Mutating an antibody against a LAGLIDADG endonuclease

The target is a LAGLIDADG endonuclease from Glomeraceae: MKSPNPQLALSPIQREILVGGLLGDLAIYRAKATHNARLYVQQGAVHKEYLNHLYSVFQNLCSSEPKWSFSLNKRNNRTYETLRFNSRSLPCFNYYREVFYPDFFRST

The starting antibody Fv, with heavy and light chains each numbered sequentially: VH: QVQLKESGPGLVAPSQSLSITCTVSGLSSTSNHDNWVRQPPGKGLEWLGMINREGDTYYNSTLKSRLSISKDNSKSQIFLKMNSLQTIDDARYYCVRPDGGYGDFAYWGQGTLVTVSA VL: QAVVTQESALTTSPGETVTLTCRSSTGAITEFDHANWVQEKPDHLFTGLIGATSNRLPGVPARFSGSLIGDKAALTITGAQTEDEAIYFCALDTFSDDVFGGGTKLTVL

This is the structural model for those sequences.
């Protein structure tokens, strides 16, 4: 069982990369308004060096290493190989969920 | 049409190693992303691990220290090795391949029964 | 590792719509968790039905569909048939391990 992490905060470099990446490569998701948000990171497997770099930046906020997975391109129903990881659910991501996804309460 | 067939030892003594071979044949017999799954008698399924096209492996975290997955693309074979078997490892062992893509459990072999007994 | 929970058994009749569910111990199942569905028939005949939560695999009858319903993944059989009597497993492709549920025995009477 993992200990509580209420005091984990984003470092300056983590914050900078998070803000830049939420415009493209990164996602923040929160299952319910009462839960802490978490970071999701996925890249095509051909970009594994970049994915591994992102993991090295955020790894202290994660419980597991990057995992092989897939994504489905629904236009042609073809899958492609990806690498992905997520963070723990942590309060430090909540602000970024609210700022970058302002309509999420309306869409639930 | 893809066909998978597992070949294993049947009976294994306690504390010994298990080696199972999966042979892939048919329409899509080239190297792909393959899984190993087991089903203990009368119980549900347990994912053991996978090997992708590039040869990278990912293992069930609770079994990782005892597992090794490898392949031989020239023979269209995937291999499972498991060390330190005990009676809790009694199961039918399956290799499983996705449908041309990655991540699903489309195609299964018939499975091979492994029993751990003295 | 997550525990994936399914109904142990369900009974339906030919022509009825039945929904099987799949729940994770770690919280809601989301689009990031990639739910898969597998059918087991006697004797140890396994066939994939659904990948990527809603993608029906080749050769699978159209009456089978996958979705997210609330916090769960779901397999719906619209117009169940007697040959659909089987055990159905869900599997979650999470960010750590792939985890199978305990399976649902579907009886069609």
């Amino acid at each position: 069982m993992k200990s509580p992490n209420p005091q984990l905060a984003l470092s300056p470099i983590q914050r900078e990369i998070l803000v830049g990446g939420l415009l493209g490569d990164l996602a923040i998701y929160r299952a319910k308004a009462t839960h802490n948000a978490r970071l999701y990171v996925q890249q095509g497997a051909v970009h594994k060096e970049y994915l591994n770099h992102l993991y090295s930046v955020f790894q202290n906020l994660c419980s597991s290493e990057p995992k092989w997975s897939f994504s489905l391109n629904k236009r042609n129903n073809r899958t492609y190989e990806t690498l992905r990881f997520n963070s723990r659910s942590l309060p430090c991501f909540n602000y970024y969920r609210e700022v970058f996804y302002p309509d999420f309460f309306r869409s639930t | 049409q893809v066909q998978l067939k597992e070949s294993g030892p049947g009976l294994v003594a306690p504390s010994q190693s298990l080696s199972i071979t999966c042979t892939v044949s048919g329409l899509s017999s080239t190297s792909n992303h393959d899984n190993w799954v087991r089903q203990p008698p009368g119980k549900g399924l347990e994912w053991l691990g996978m090997i992708n096209r590039e040869g990278d492996t990912y293992y069930n975290s609770t079994l990782k220290s005892r597992l090794s997955i490898s392949k031989d693309n020239s023979k269209s074979q995937i291999f499972l090795k498991m060390n330190s078997l005990q009676t809790i490892d009694d199961a039918r062992y399956y290799c499983v391949r996705p449908d041309g893509g990655y991540g699903d459990f489309a195609y299964w072999g018939q499975g091979t029964l492994v029993t751990v007994s003295a | 590792q997550a525990v994936v929970t399914q109904e142990s058994a369900l009974t339906t009749s030919p022509g009825e719509t039945v929904t099987l569910t799949c729940r994770s111990s770690t919280g809601a199942i989301t689009e990031f968790d990639h739910a898969n569905w597998v059918q087991e028939k006697p004797d140890h005949l396994f066939t994939g039905l659904i990948g990527a939560t809603s993608n029906r695999l080749p050769g699978v009858p159209a009456r089978f569909s996958g979705s997210l319903i609330g916090d769960k993944a779901a397999l719906t059989i619209t117009g169940a048939q007697t040959e659909d009597e089987a055990i159905y497993f869900c599997a979650l492709d999470t960010f750590s391990d792939d985890v199978f549920g305990g399976g649902t025995k579907l009886t069609v009477l």

Every structure and every effect on binding here is computed from a model's assessment of the interface, not measured.

The first design carries light F95I, in CDR-L3. Light Phe95 rests against target Tyr40, Arg84, Phe85 and Asn86, and its backbone hydrogen-bonds to target Ser64. The mutation is predicted to diminish binding sharply, and the antibody can no longer be placed reliably. Isoleucine is also hydrophobic, but its branched shape probably cannot cover these strands as a flat ring does.

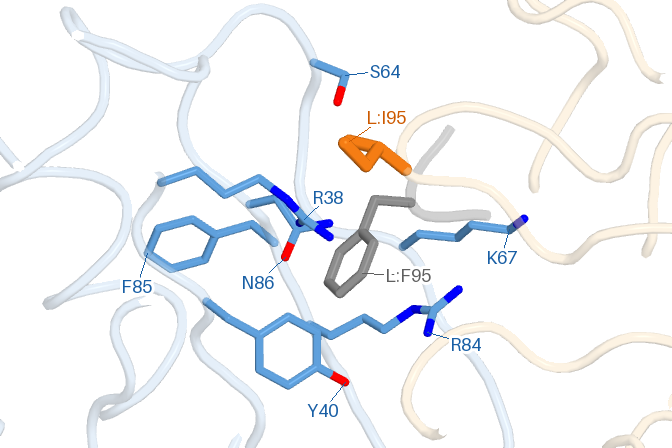
Light F95I near target Tyr40, Arg84, Phe85 and Asn86, with the old side chain gray, the new one orange and target residues blue. In every panel, a dashed line is a polar contact in that particular model; the description keeps to bonds found in a majority of the models.

Light F95G removes the side chain from that same patch. Predicted binding falls far below that of the incumbent, the best design so far, which is still the starting antibody. No dependable complex emerges. Glycine presumably leaves the patch uncovered and may also loosen the loop.

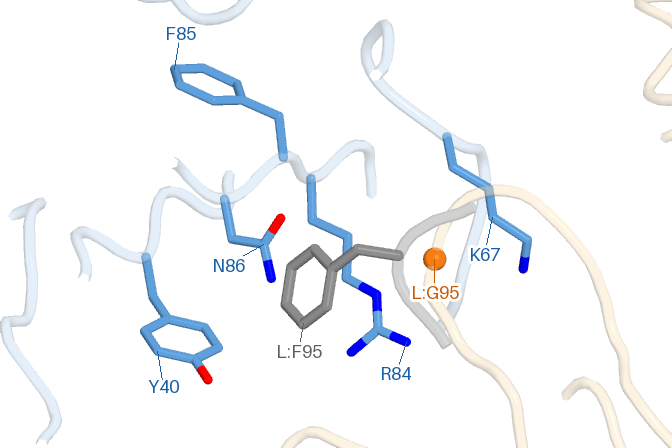
Light F95G laid onto the earlier design's pose, beside target Tyr40, Arg84, Phe85 and Asn86.

Light D93E + F95G combines that glycine with a longer acid in the same loop. Light Asp93 forms salt bridges with target Lys67 and Arg84, hydrogen-bonds to target Ser69, and also reaches Arg84 through its backbone. The pair is predicted to diminish binding greatly, leaving the docking uncertain. Since glycine alone does likewise, this says little about glutamate.

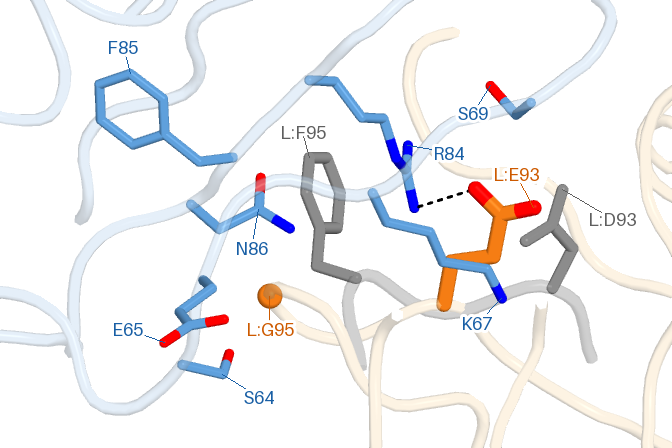
Light D93E + F95G among target Lys67, Ser69, Arg84 and Phe85.

Heavy Y102G + light D93G strips away both that aspartate's charge and a CDR-H3 tyrosine lying against target Thr79. A large loss of binding is predicted, with no trustworthy arrangement to inspect. Missing salt bridges are a plausible cause, but the mutations' effects cannot be separated.

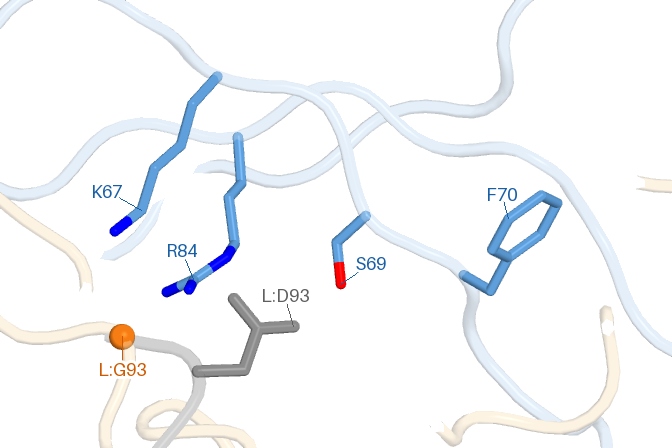
Light D93G with target Lys67, Ser69, Phe70 and Arg84.

Light D93S puts a small, neutral hydroxyl in place of the acid that meets target Lys67 and Arg84. On its own, it is predicted to diminish binding severely. The model settles on no convincing complex. Serine can hydrogen-bond, so the likely shortfall is the charge and reach needed to engage these basic residues.

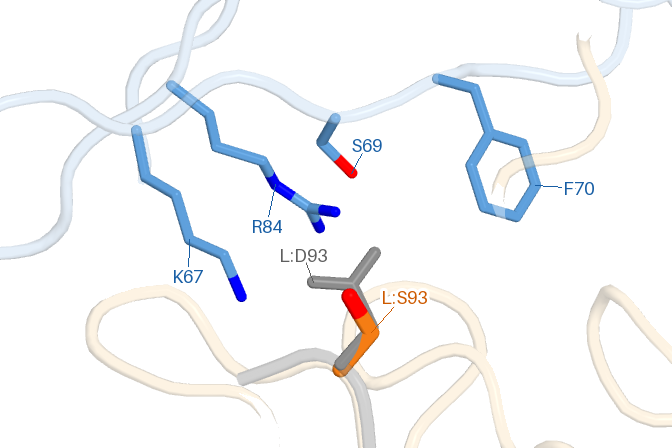
Light D93S facing target Lys67, Ser69 and Arg84.

Heavy N52E + light S96T changes a CDR-H2 asparagine that leans on target Trp68 and a CDR-L3 serine that grazes target Ser64 and Lys67. Modelled binding drops steeply, and the antibody's placement is again unreliable. Either a charge beside the tryptophan or an extra methyl group in CDR-L3 could be responsible.

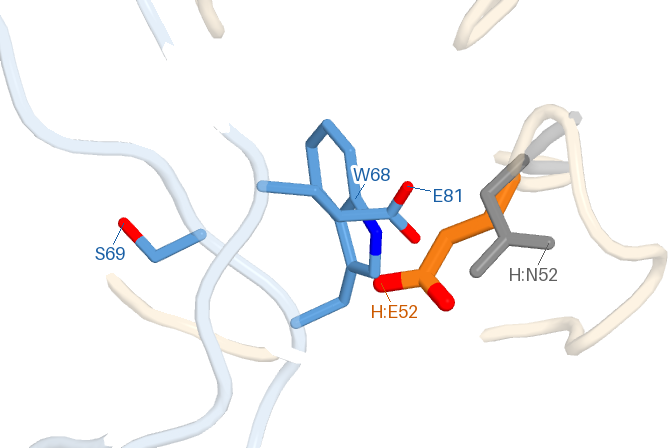
Heavy N52E laid onto the earlier design's pose, near target Trp68, Ser69 and Glu81.

Light D98N neutralizes another CDR-L3 aspartate, which forms a salt bridge with target Lys67. This is predicted to diminish binding, so the starting antibody remains the incumbent. The asparagine only brushes the lysine, and light Phe95 loses its backbone bond to target Ser64. Because aspartate and asparagine are similar in shape, charge is probably what matters.

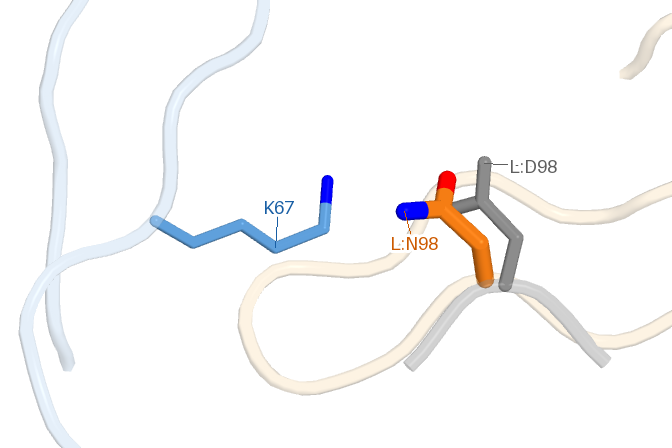
Light D98N beside target Lys67.

Light D93S + F95I replaces both the acid at target Lys67 and Arg84 and the ring beside target Tyr40. Together they are predicted to diminish binding heavily. With no credible complex to examine, there is no sign that either mutation compensates for the other.

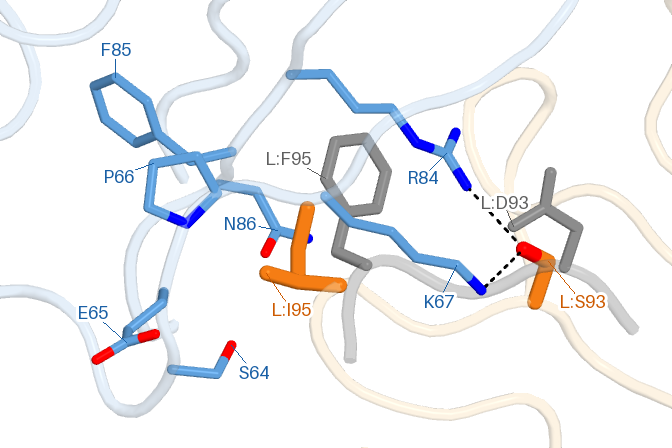
Light D93S + F95I with target Lys67, Arg84, Phe85 and Asn86.

Light N55I alters a CDR-L2 asparagine that has no consistent contact with the target. The mutation is predicted to boost binding, and this design becomes the incumbent. Isoleucine settles against target Leu72, a natural hydrophobic partner. Elsewhere, light Glu31 gains a salt bridge with target Lys74, while heavy Tyr102 and light His34 hydrogen-bond to the target backbone at Asn77 and Phe70, respectively. The new nonpolar contact may steady the neighboring loops.

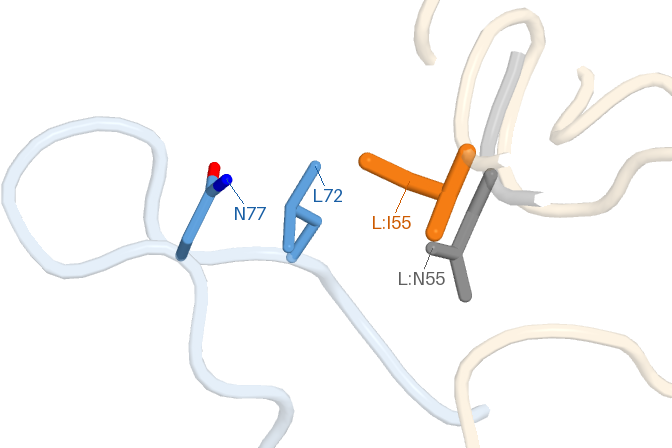
Light N55I with target Leu72 and Asn77.

Light E31Y exchanges the CDR-L1 glutamate now paired with target Lys74 for tyrosine. Predicted binding is essentially unchanged, and the incumbent stays. Tyrosine finds no lasting partner, and light His34 loses its bond to the backbone of target Phe70. The salt bridge seems to contribute little, perhaps because water competes for it.

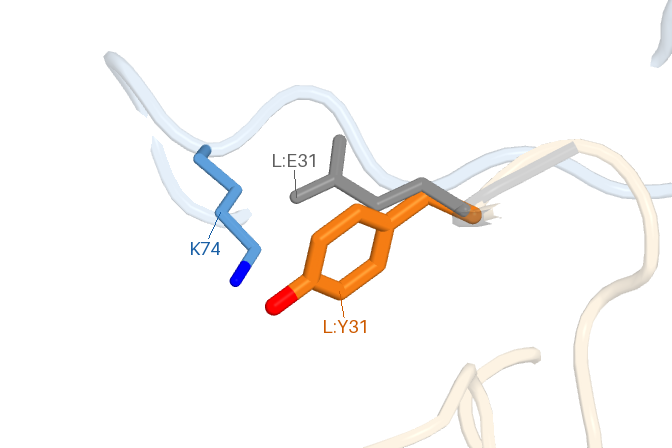
Light E31Y near target Lys74.

Heavy G101N + light S96N introduces asparagines into both CDR3 loops. Heavy Gly101 skims target Phe70 and Thr79, while the backbone of light Ser96 now hydrogen-bonds to target Lys67. The combination is predicted to diminish binding drastically and yields no reliable structure. Crowding in either loop could explain it.

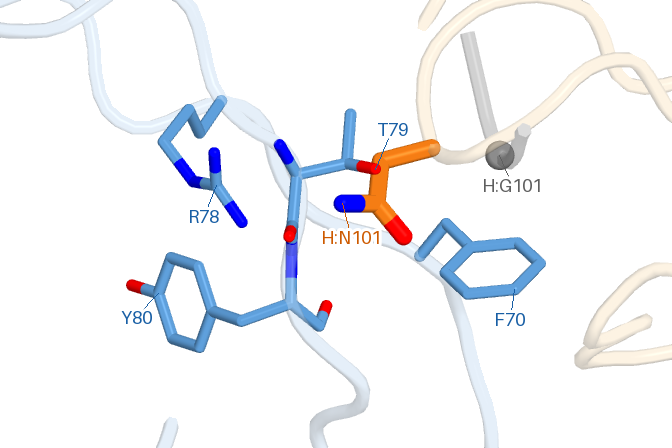
Heavy G101N laid onto the earlier design's pose, near target Phe70, Arg78 and Thr79.

Heavy G101N alone changes just the glycine near target Phe70 and Thr79. Binding is predicted to stay about level, and the mutation is not kept. Asparagine lies against target Arg78 and bonds through its backbone to Thr79. Heavy Glu54 pairs with target Lys48, heavy Pro98 meets target Phe70 and light His34 meets target Ser71, but heavy Tyr102 no longer rests on Thr79. Extra contacts evidently need not add up to a gain. The result also points to light S96N, alone or in combination, as the previous design's problem.

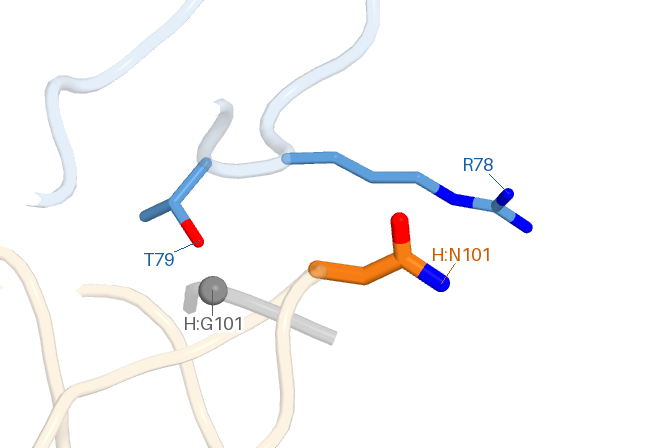
Heavy G101N beside target Arg78 and Thr79, with the old binder laid onto the new pose.

Heavy G101D puts an acid at that same lightly touching position. Here the change is predicted to diminish binding, although aspartate both contacts and hydrogen-bonds to target Thr79. Those contacts do not explain the loss. Since asparagine is tolerated, the cost may come from partly burying a charge without a salt bridge.

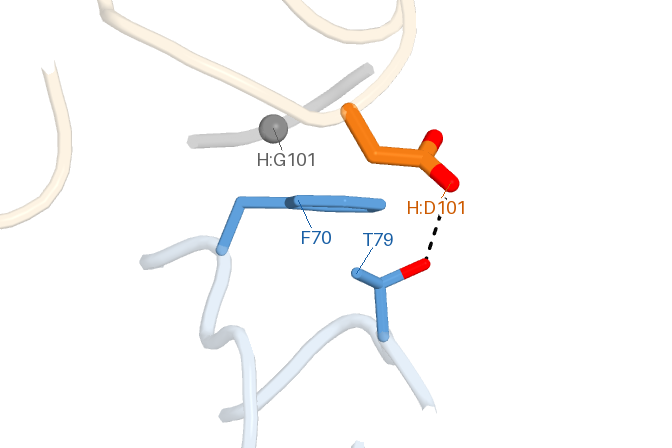
Heavy G101D with target Phe70 and Thr79.

Heavy D104P replaces a CDR-H3 aspartate that only just reaches target Phe70. A boost in binding is predicted, and the mutation joins light N55I in the incumbent. Proline sits against the phenylalanine, heavy His33 gains contact and a hydrogen bond with target Glu81, and heavy Asp56 pairs with target Lys48. Heavy Tyr102 gives up its bond to target Asn77 and its packing against Thr79, and light Glu31 loses its salt bridge. Proline's nonpolar ring probably suits the aromatic surface better than an acid, and may stiffen the loop.

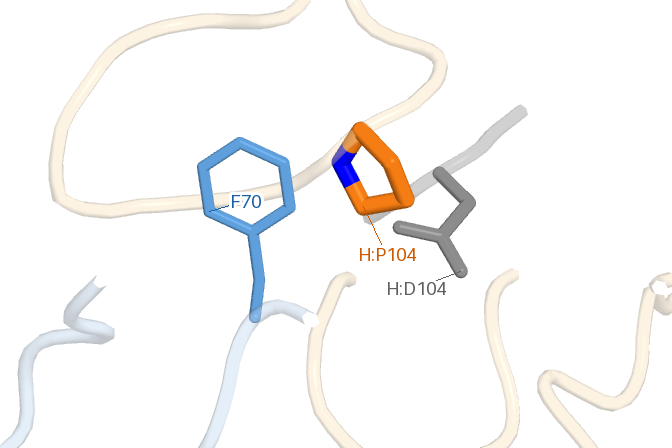
Heavy D104P beside target Phe70.

Heavy N52G + light F32G removes the asparagine against target Trp68 and a CDR-L1 ring that covers target Ala27, Tyr29 and Tyr40. The pair is predicted to boost binding, so both mutations enter the incumbent. Heavy Gly52 makes no persistent contact, while light Gly32 preserves the position's backbone bond to target Arg84. Heavy Met50 now touches target Lys67, heavy Asp56 trades target Lys48 for a hydrogen bond to Trp68, and the backbone of heavy Gly100 bonds to target Thr79 as heavy Gly101 and Tyr102 release target Arg78. Less bulk may let the loops settle differently, but neither mutation can be credited alone.

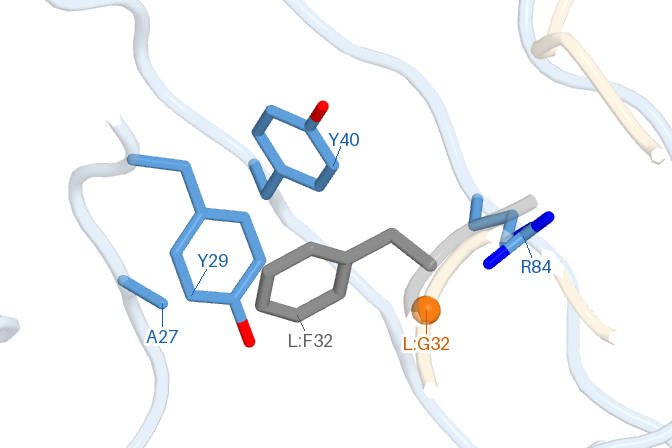
Light F32G with target Ala27, Tyr29, Tyr40 and Arg84.

Light H34A shortens a CDR-L1 histidine that lies against target Ser71 and Arg84 and hydrogen-bonds to both, as well as to target Ser69 and the Phe70 backbone. This is predicted to diminish binding strongly. Alanine retains only a glancing contact with Phe70. Gains elsewhere, including a bond from heavy Asn32 to target Glu81, apparently cannot replace the histidine's polar network.

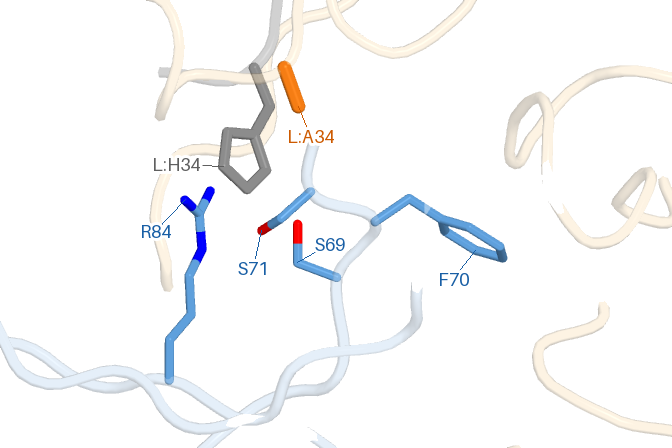
Light H34A among target Ser69, Phe70, Ser71 and Arg84.

Heavy P98L swaps a CDR-H3 proline resting on target Phe70 for leucine. Relative to the incumbent, predicted binding is diminished. Leucine still touches Phe70, and new contacts appear, such as heavy Trp47 with target Lys67. However, light His34 loses its hydrogen bonds to target Ser71 and the Phe70 backbone, along with its packing against Arg84. The larger, more flexible residue may disturb the neighboring light chain's fit.

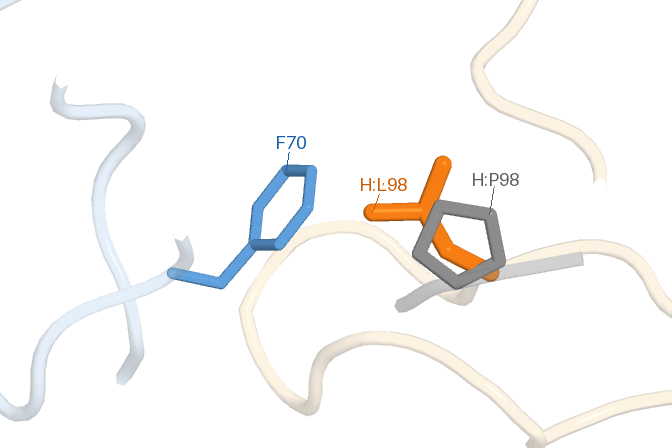
Heavy P98L beside target Phe70.

The best design overall carries heavy N52G + D104P and light F32G + N55I. It is predicted to bind far better than the starting antibody, with a confidently modelled interface.

Its sequence is: VH: QVQLKESGPGLVAPSQSLSITCTVSGLSSTSNHDNWVRQPPGKGLEWLGMIGREGDTYYNSTLKSRLSISKDNSKSQIFLKMNSLQTIDDARYYCVRPDGGYGPFAYWGQGTLVTVSA VL: QAVVTQESALTTSPGETVTLTCRSSTGAITEGDHANWVQEKPDHLFTGLIGATSIRLPGVPARFSGSLIGDKAALTITGAQTEDEAIYFCALDTFSDDVFGGGTKLTVL

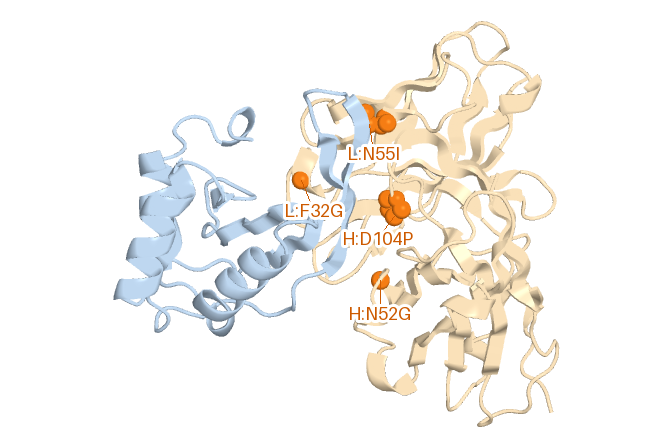
The whole final complex, with the target pale blue, the binder pale orange and side chains that differ from the start as orange spheres.

The predictions favor a binder that covers the target's strands around Lys67 to Leu72 and Thr79 to Asn86. On the light chain, they call for aspartates at 93 and 98 facing the target's basic Lys67 and Arg84 patch, phenylalanine at 95 over target Tyr40 and Phe85, histidine at 34 for hydrogen bonding, and a hydrophobic side chain at 55 against target Leu72.

On the heavy chain, they favor prolines at 98 and 104 against target Phe70. Heavy His33, Met50 and Tyr58 surround target Trp68, and heavy Arg53 and Glu54 pair with target Glu81 and Lys48, though none of these is tested by mutation. The CDR-H3 backbone holds target Thr79, and glycines at heavy 52 and light 32 are favored as a pair.

The predictions argue against neutralizing the CDR-L3 acids at 93 and 98, shrinking light Phe95 or His34, and placing aspartate at heavy 101 or leucine at heavy 98. Enlarging light Ser96 also looks risky, although that evidence comes only from paired mutations.